Scientist: The surface this antibody Fv covers on its target, a cyanobacterial HIT family hydrolase, is made of strands, the loop between them and several neighboring loops.

The target is: MELKQPIYRGGNQFIAKPNEVKTDPKTDFVKPTNGISVHLDPNKVRRFGGAYKIIYLPDTLKIIQRGRDLQHYEIVPRAANLLTFRQFNEELRKIQVIEEE

The starting VH and VL are: VH: QVQLQESGPGLVKPSQTLSLTCSFSGFSLTPDTFNLGWIRQPSGKGLEWLAYISWEDTKNYNPSLKSRLTISKDTSKNQVSLKITSVTAADTAVYFCARLYFGSFDYWGQGTLVTVSS VL: DIQMTQSTSSLSASVGDRVTITCRASQRISKNLAWYQQKPGKAVKLLIYYASRLESGVPSRFSGSGSGTDYTLTISSLQQEDFATYFCQQSQDLPWTFGQGTKLEIK

Predicted complex (target, then binder):
């Protein structure tokens, strides 16, 4: 995925908790509407254990804008019915970052 | 190809409601990074951001217009609308719709002139 | 609200000139700054985002720089089609705000 500008995760943990996503209870597929948080401003996330710039995102994932903070984004599955919760976390672990000082 | 086109009434009388529509193509308001916004420009003056709307129906308004604004969307028609109530001559401007992407407006319509006059 | 100031409202230049347009924010905006080109009767065009990144399809003679509160747009060798009004815009905080514009005119 091509990123037009830097985007940062707070802390070096690319793991979704069950309450951060929405899943279909019958299939366990993660909906591409809710995921793990990232932010355009590293200073807004540094307090969560450092700011980590995303340099690689698997093609199974995408970034969406969500919420009233226009600098807030979330990493979600690229499509509906693609990744179960376990598979989503497996893809999240493939994300590559560098720490932003 | 991303395209946006504004349409509006051209002339509106004071105290009436101004209604604008943005029709767009080449993208959709689905879960993604894109939002739509409205910007206006009075003659010979600068640009003023008015509002935006997201795929999830999150709305933000410029507080300077004190709730006179209502933004809405019709996702099936690829349209976003803006209403401005109780218009005055100060609302005379060219109105633009534009796509918001990572904090920048990467595509704009050509604008539509709205004149508020008795 | 973050106010954006373009201290020069009009600038005269000739084809081939190097032109610099400045923009100052009333507070730190951390490179959340875009530059736009406006010509009468045409859609506004994004030139530069994130202070220094060139939008796809924009000629390489356009460049942006700056940090904190002070930002510049540079046209390295002015072309006939570059005579237009240029605006900066901050995306640090809502409401998004624009500079007043700098009109670039033929000398």
């Amino acid at each position: 995925m091509e990123l037009k500008q830097p985007i940062y995760r707070g802390g070096n943990q690319f793991i979704a908790k069950p309450n951060e996503v929405k899943t279909d209870p019958k299939t366990d597929f993660v909906k591409p509407t809710n995921g793990i948080s990232v932010h355009l401003d590293p200073n807004k996330v540094r307090r969560f254990g450092g700011a980590y710039k995303i340099i690689y995102l698997p093609d199974t994932l995408k970034i969406i804008q969500r919420g009233r903070d226009l600098q807030h984004y979330e990493i979600v599955p690229r499509a509906a019915n693609l990744l179960t919760f376990r598979q989503f976390n497996e893809e999240l672990r493939k994300i590559q970052v560098i720490e932003e000082e | 190809q991303v395209q946006l086109q504004e349409s509006g009434p051209g002339l509106v009388k004071p105290s009436q409601t101004l209604s604008l529509t943005c029709s767009f193509s080449g993208f959709s308001l689905t879960p993604d990074t894109f939002n739509l916004g409205w910007i206006r420009q009075p003659s010979g003056k600068g640009l003023e951001w008015l509002a935006y709307i997201s795929w999830e129906d999150t709305k933000n308004y410029n507080p300077s217009l004190k709730s006179r604004l209502t933004i809405s969307k019709d996702t099936s028609k690829n349209q976003v609308s803006l209403k401005i109530t109780s218009v005055t001559a100060a609302d005379t401007a060219v109105y633009f719709c534009a796509r918001l992407y990572f904090g920048s407006f990467d595509y704009w319509g050509q604008g539509t002139l709205v004149t508020v006059s008795s | 609200d973050i106010q954006m100031t373009q201290s020069t409202s009009s600038l005269s230049a000739s084809v081939g000139d190097r032109v610099t347009i400045t923009c100052r924010a009333s507070q730190r905006i951390s490179k959340n700054l875009a530059w736009y080109q406006q010509k009468p009767g045409k859609a506004v065009k994004l030139l530069i985002y994130y202070a220094s990144r060139l939008e796809s399809g924009v000629p390489s003679r356009f460049s942006g720089s700056g940090s904190g509160t002070d930002y510049t747009l540079t046209i390295s060798s002015l072309q006939q089609e570059d005579f237009a009004t240029y605006f900066c815009q901050q995306s640090q905080d809502l409401p998004w705000t624009f500079g007043q514009g700098t009109k670039l005119e033929i000398k």

How do they meet?

Colleague: VH lies along target residues K62 to Y73 and reaches L40, while VL meets K4 to P6 and shares L70. Every structure and binding effect we discuss is computed, with nothing measured. Numbering is sequential along each chain, and binder residues carry a VH or VL label.

Scientist: The start is our template, then. In CDR-H1, the backbone of VH P31 hydrogen-bonds to target K62. What does VH P31N do?

Colleague: It is predicted to destabilize the complex, and no reliable pose emerges. Proline's rigidity may help position that backbone.

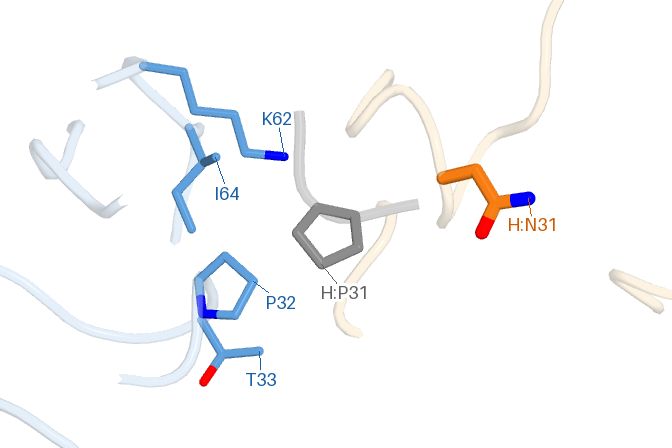
VH P31N is overlaid on the template's pose near target P32, T33, K62 and I64, with the old side chain gray, the new one orange and target residues blue. The close-ups each come from a single predicted structure, whose polar contacts are dashed; the discussion ignores those that don't recur across predictions.

Scientist: VH F102, in CDR-H3, rests against target Q5, L40 and Y73. What about VH F102L?

Colleague: Predicted affinity decreases sharply, and the binding geometry is uncertain. Leucine is hydrophobic too, but probably cannot reproduce the flat ring's fit.

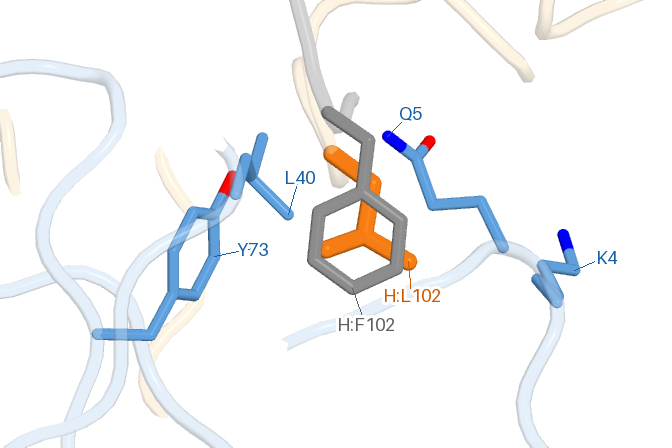
VH F102L is shown with target K4, Q5, L40 and Y73.

Scientist: Back at the proline bonded to target K62, how does VH P31Q fare?

Colleague: It scores below the template and cannot be placed with confidence. Like asparagine, glutamine may leave the loop too flexible.

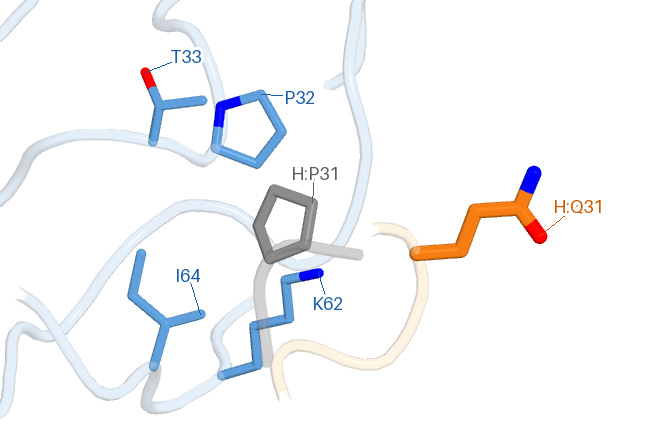
VH P31Q is overlaid on the template's pose beside target P32, T33, K62 and I64.

Scientist: In CDR-L2, VL Y50 lies against target Q5 and P6. What happens with VL Y50D?

Colleague: That is computed to be very unfavorable, with no dependable pose. Aromatic rings stack well on proline, and a short, charged side chain presumably gives that up.

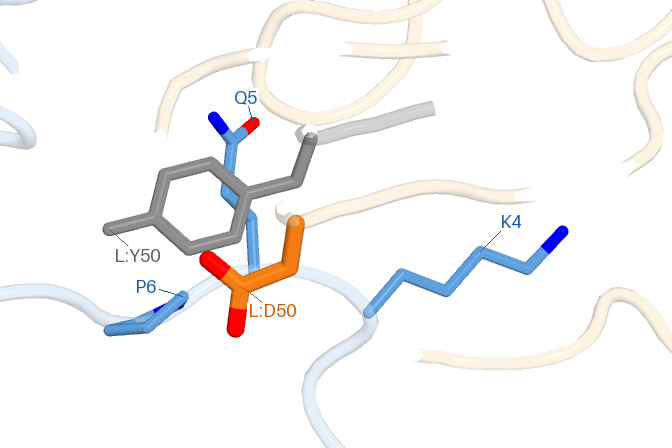
VL Y50D is shown with target K4, Q5 and P6.

Scientist: And VL Y50L, replacing the same ring over target Q5 and P6?

Colleague: It is predicted to be strongly deleterious. Its contacts are unresolved, but hydrophobicity alone seems insufficient.

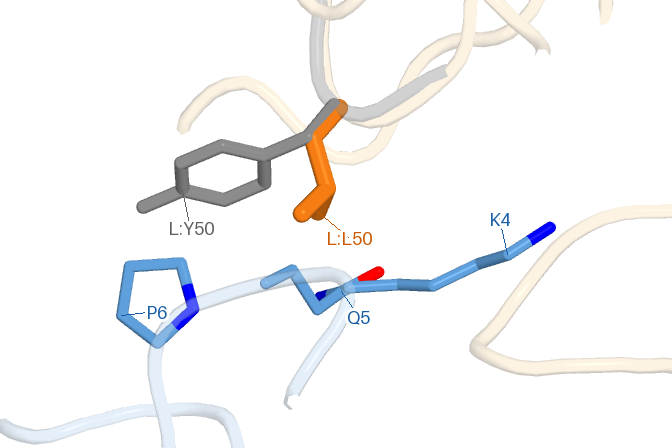
VL Y50L is overlaid on the template's pose near target K4, Q5 and P6.

Scientist: VL Y50I offers target Q5 and P6 a beta-branched side chain instead. How does that compare?

Colleague: It scores far below the template, again without a trustworthy pose. Tyrosine's shape may be what matters. The template is still the starting design.

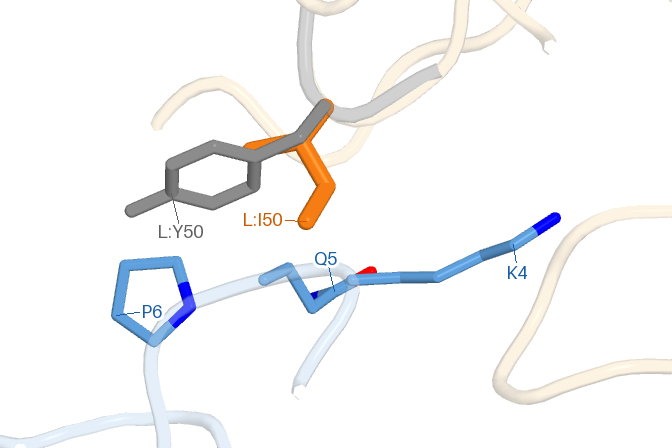
VL Y50I is overlaid on the template's pose beside target K4, Q5 and P6.

Scientist: VH G103, in CDR-H3, only grazes target Y73. What comes of VH G103R?

Colleague: It is predicted to be neutral, so the template stays. Arginine reaches target Q5, L40 and Q71, hydrogen-bonding to the last. However, VH N35 loses its bond to target Q65 and VH T58 leaves target R68, which may cancel the gain.

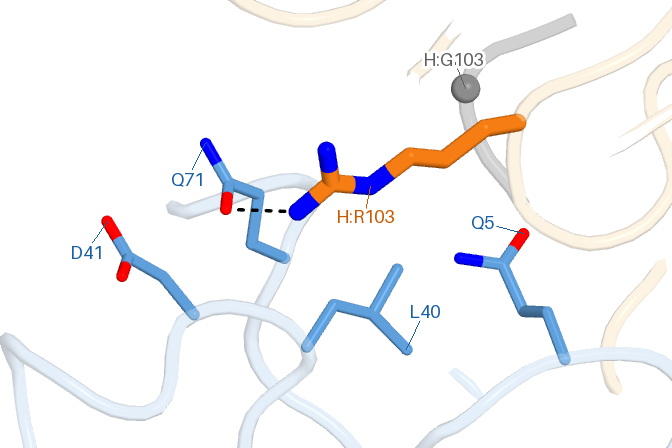
VH G103R is shown with target Q5, L40, D41 and Q71.

Scientist: What about VH G103L, at that same glycine near target Y73?

Colleague: Predicted affinity increases greatly, and this becomes the template. Leucine nestles against target L40, L70 and Q71, probably filling a partly hydrophobic space without disturbing other contacts.

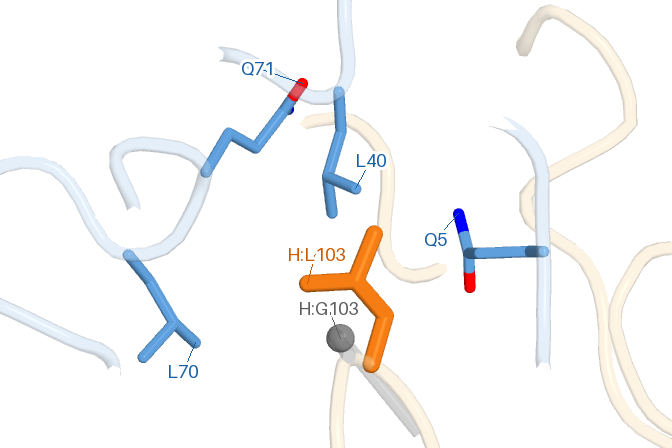
VH G103L is shown with target Q5, L40, L70 and Q71.

Scientist: In CDR-H2, VH S54 makes marginal contact with target Q65. What does VH S54N do?

Colleague: It is predicted to stabilize the complex and is carried forward. Asparagine hydrogen-bonds to target Q65, likely because its amide reaches farther than serine's hydroxyl. VH T58 also gains contact with target G67.

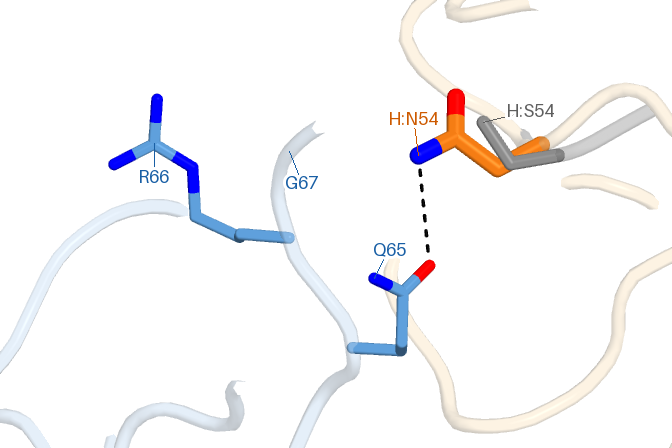
VH S54N is shown with target Q65, R66 and G67.

Scientist: VH L103 now touches target L40, L70 and Q71. How does the step to VH L103Y go?

Colleague: It is computed to be highly unfavorable, so leucine stays. Tyrosine keeps target L40 and Q71 and hydrogen-bonds to Q71, but loses L70. As with arginine, the polar bond apparently cannot substitute for leucine's compact fit.

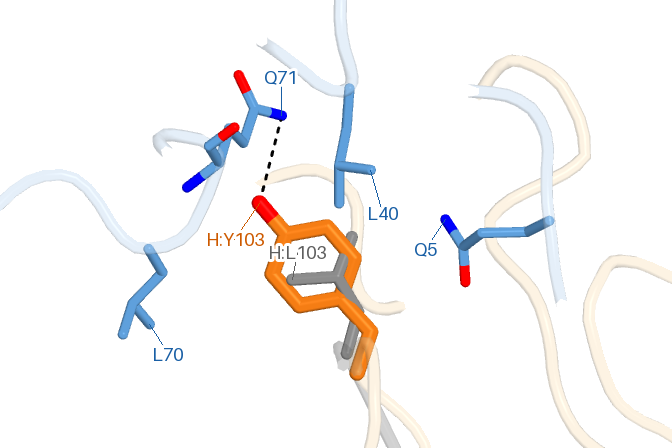
VH L103Y is shown with target Q5, L40, L70 and Q71.

Scientist: On this template, what if the ring against target Q5 and P6 becomes serine, VL Y50S?

Colleague: Predicted affinity decreases, and tyrosine is retained. Serine hydrogen-bonds to target Q5 but gives up the packing. The bond to target K4's backbone passes from VL R53 to VL Y49, VL Q92 loses its backbone bond to target Q71, and VH T33 gains target I63. The missing ring again seems the likeliest cost.

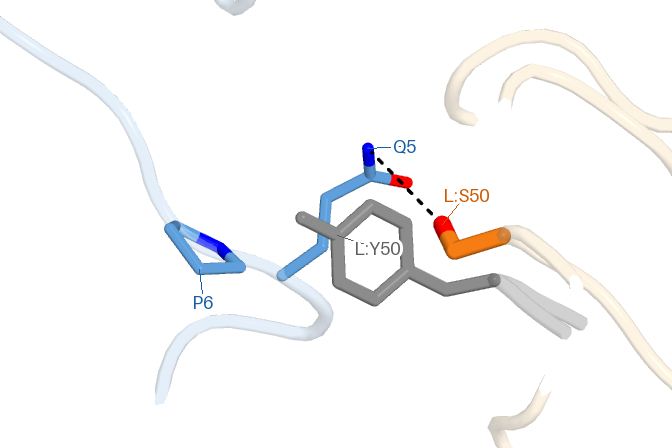
VL Y50S is shown with target Q5 and P6.

Scientist: VH W55, in CDR-H2, contacts target T33, I64 and R66 and hydrogen-bonds to the backbone of Q65. What about VH W55L?

Colleague: It is predicted to destabilize the complex severely and is dropped. Leucine finds no lasting contact. In CDR-H1, VH P31 and VH D32 lose their backbone bonds and VH T33 leaves target Y73, although VH D32 picks up target I64. The large indole may both grip the target and brace that neighboring loop.

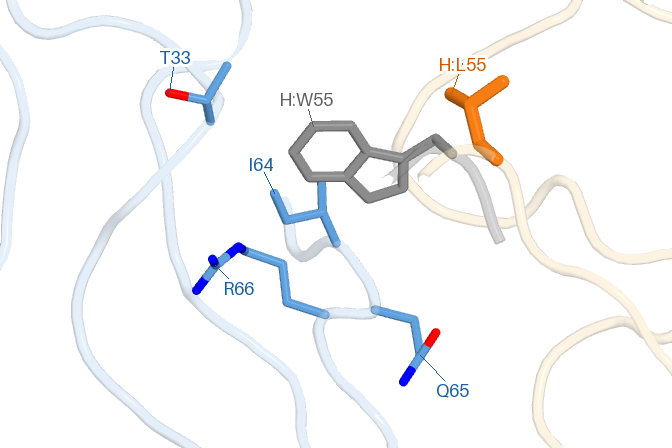
VH W55L is shown with target T33, I64, Q65 and R66.

Scientist: The framework residue VL Y49 leans on target K4. What is the effect of VL Y49A?

Colleague: The mutation is predicted to be deleterious and is not kept. Alanine makes no consistent contact, while VL R53 now packs against target K4. That probably does not replace a ring lying along the lysine's hydrocarbon stem.

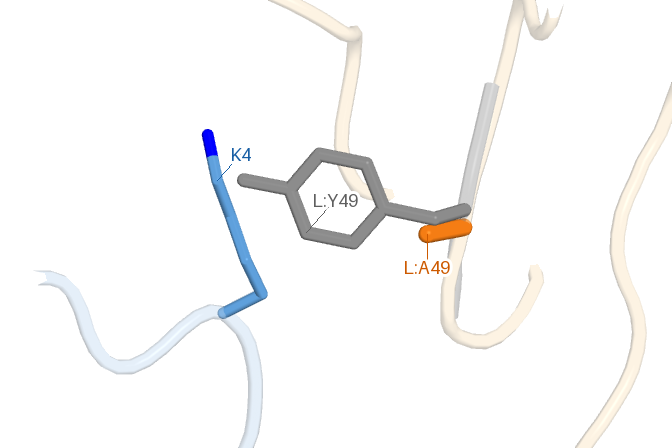
VL Y49A is shown with target K4.

Scientist: In the template's CDR-H2, VH Y52 touches target L70 and hydrogen-bonds to the backbone of R68. How does VH Y52R fare?

Colleague: It scores above the template and replaces it. Arginine keeps target L70 and bonds instead to Q65 and the backbone of G67. VH T33 gains target I63, while VH L103 loses target L70. Arginine's long stem and hydrogen-donating tip plausibly suit this mix of nonpolar and polar groups.

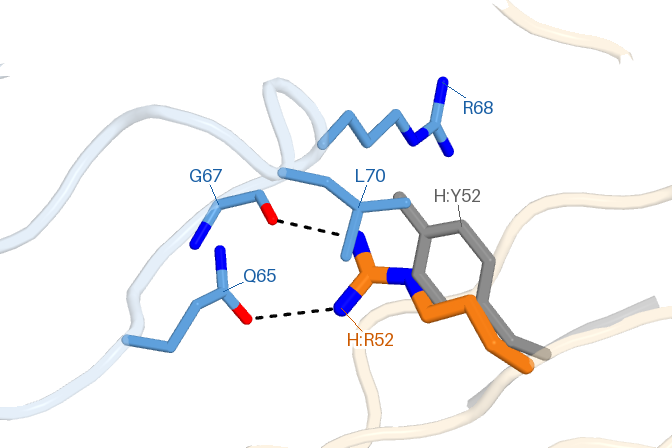
VH Y52R is shown with target Q65, G67, R68 and L70.

Scientist: VH F102 now sits against target K4, L40 and Y73. What does VH F102N do?

Colleague: It is computed to be unfavorable, so phenylalanine stays. Asparagine hydrogen-bonds to target Y73 and the backbone of K4. VH L103 regains target L70, and VH T33 loses target I63. Together with the leucine result here, this suggests that the aromatic packing is hard to replace.

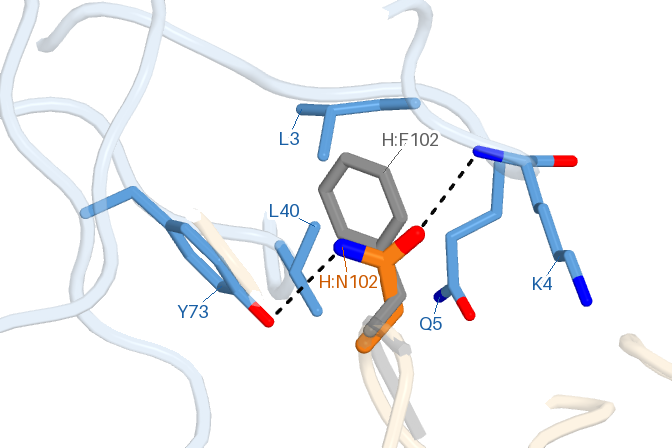
VH F102N is shown with target L3, K4, Q5, L40 and Y73.

Scientist: Which design ranks highest overall?

Colleague: The one carrying VH Y52R/S54N/G103L. It scores far above the start, and its interface is predicted with confidence.

Its sequences are: VH: QVQLQESGPGLVKPSQTLSLTCSFSGFSLTPDTFNLGWIRQPSGKGLEWLARINWEDTKNYNPSLKSRLTISKDTSKNQVSLKITSVTAADTAVYFCARLYFLSFDYWGQGTLVTVSS VL: DIQMTQSTSSLSASVGDRVTITCRASQRISKNLAWYQQKPGKAVKLLIYYASRLESGVPSRFSGSGSGTDYTLTISSLQQEDFATYFCQQSQDLPWTFGQGTKLEIK

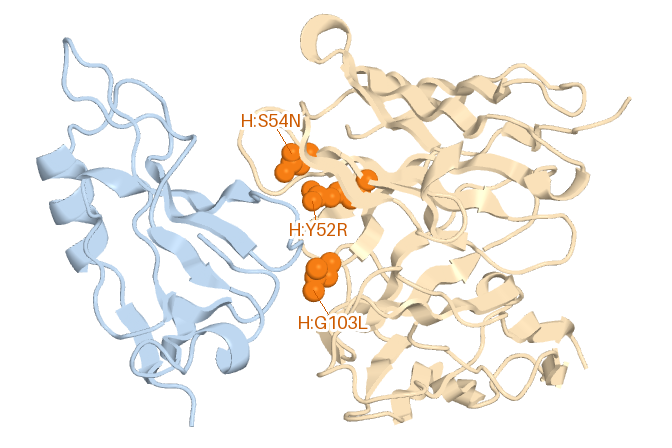
The whole final complex is shown with the target pale blue, the binder pale orange and the side chains of VH Y52R/S54N/G103L as orange spheres.

Scientist: So what does this target want from a binder?

Colleague: The predictions favor a compact hydrophobic side chain, leucine, at VH 103 beside target L40 and Q71. They also favor hydrogen-bonding partners for target Q65, namely asparagine at VH 54 and arginine at VH 52. Aromatic rings appear to carry much of the rest: VH W55 against target T33, I64 and R66, VH F102 against L40 and Y73, VL Y50 over Q5 and P6, and VL Y49 along K4.

They disfavor trading those rings for smaller side chains, replacing VH P31 with an amide residue, or putting tyrosine or arginine in place of VH L103. In these models, a new hydrogen bond tends to pay when the residue's packing survives, and falls short when it comes at the cost of a close fit.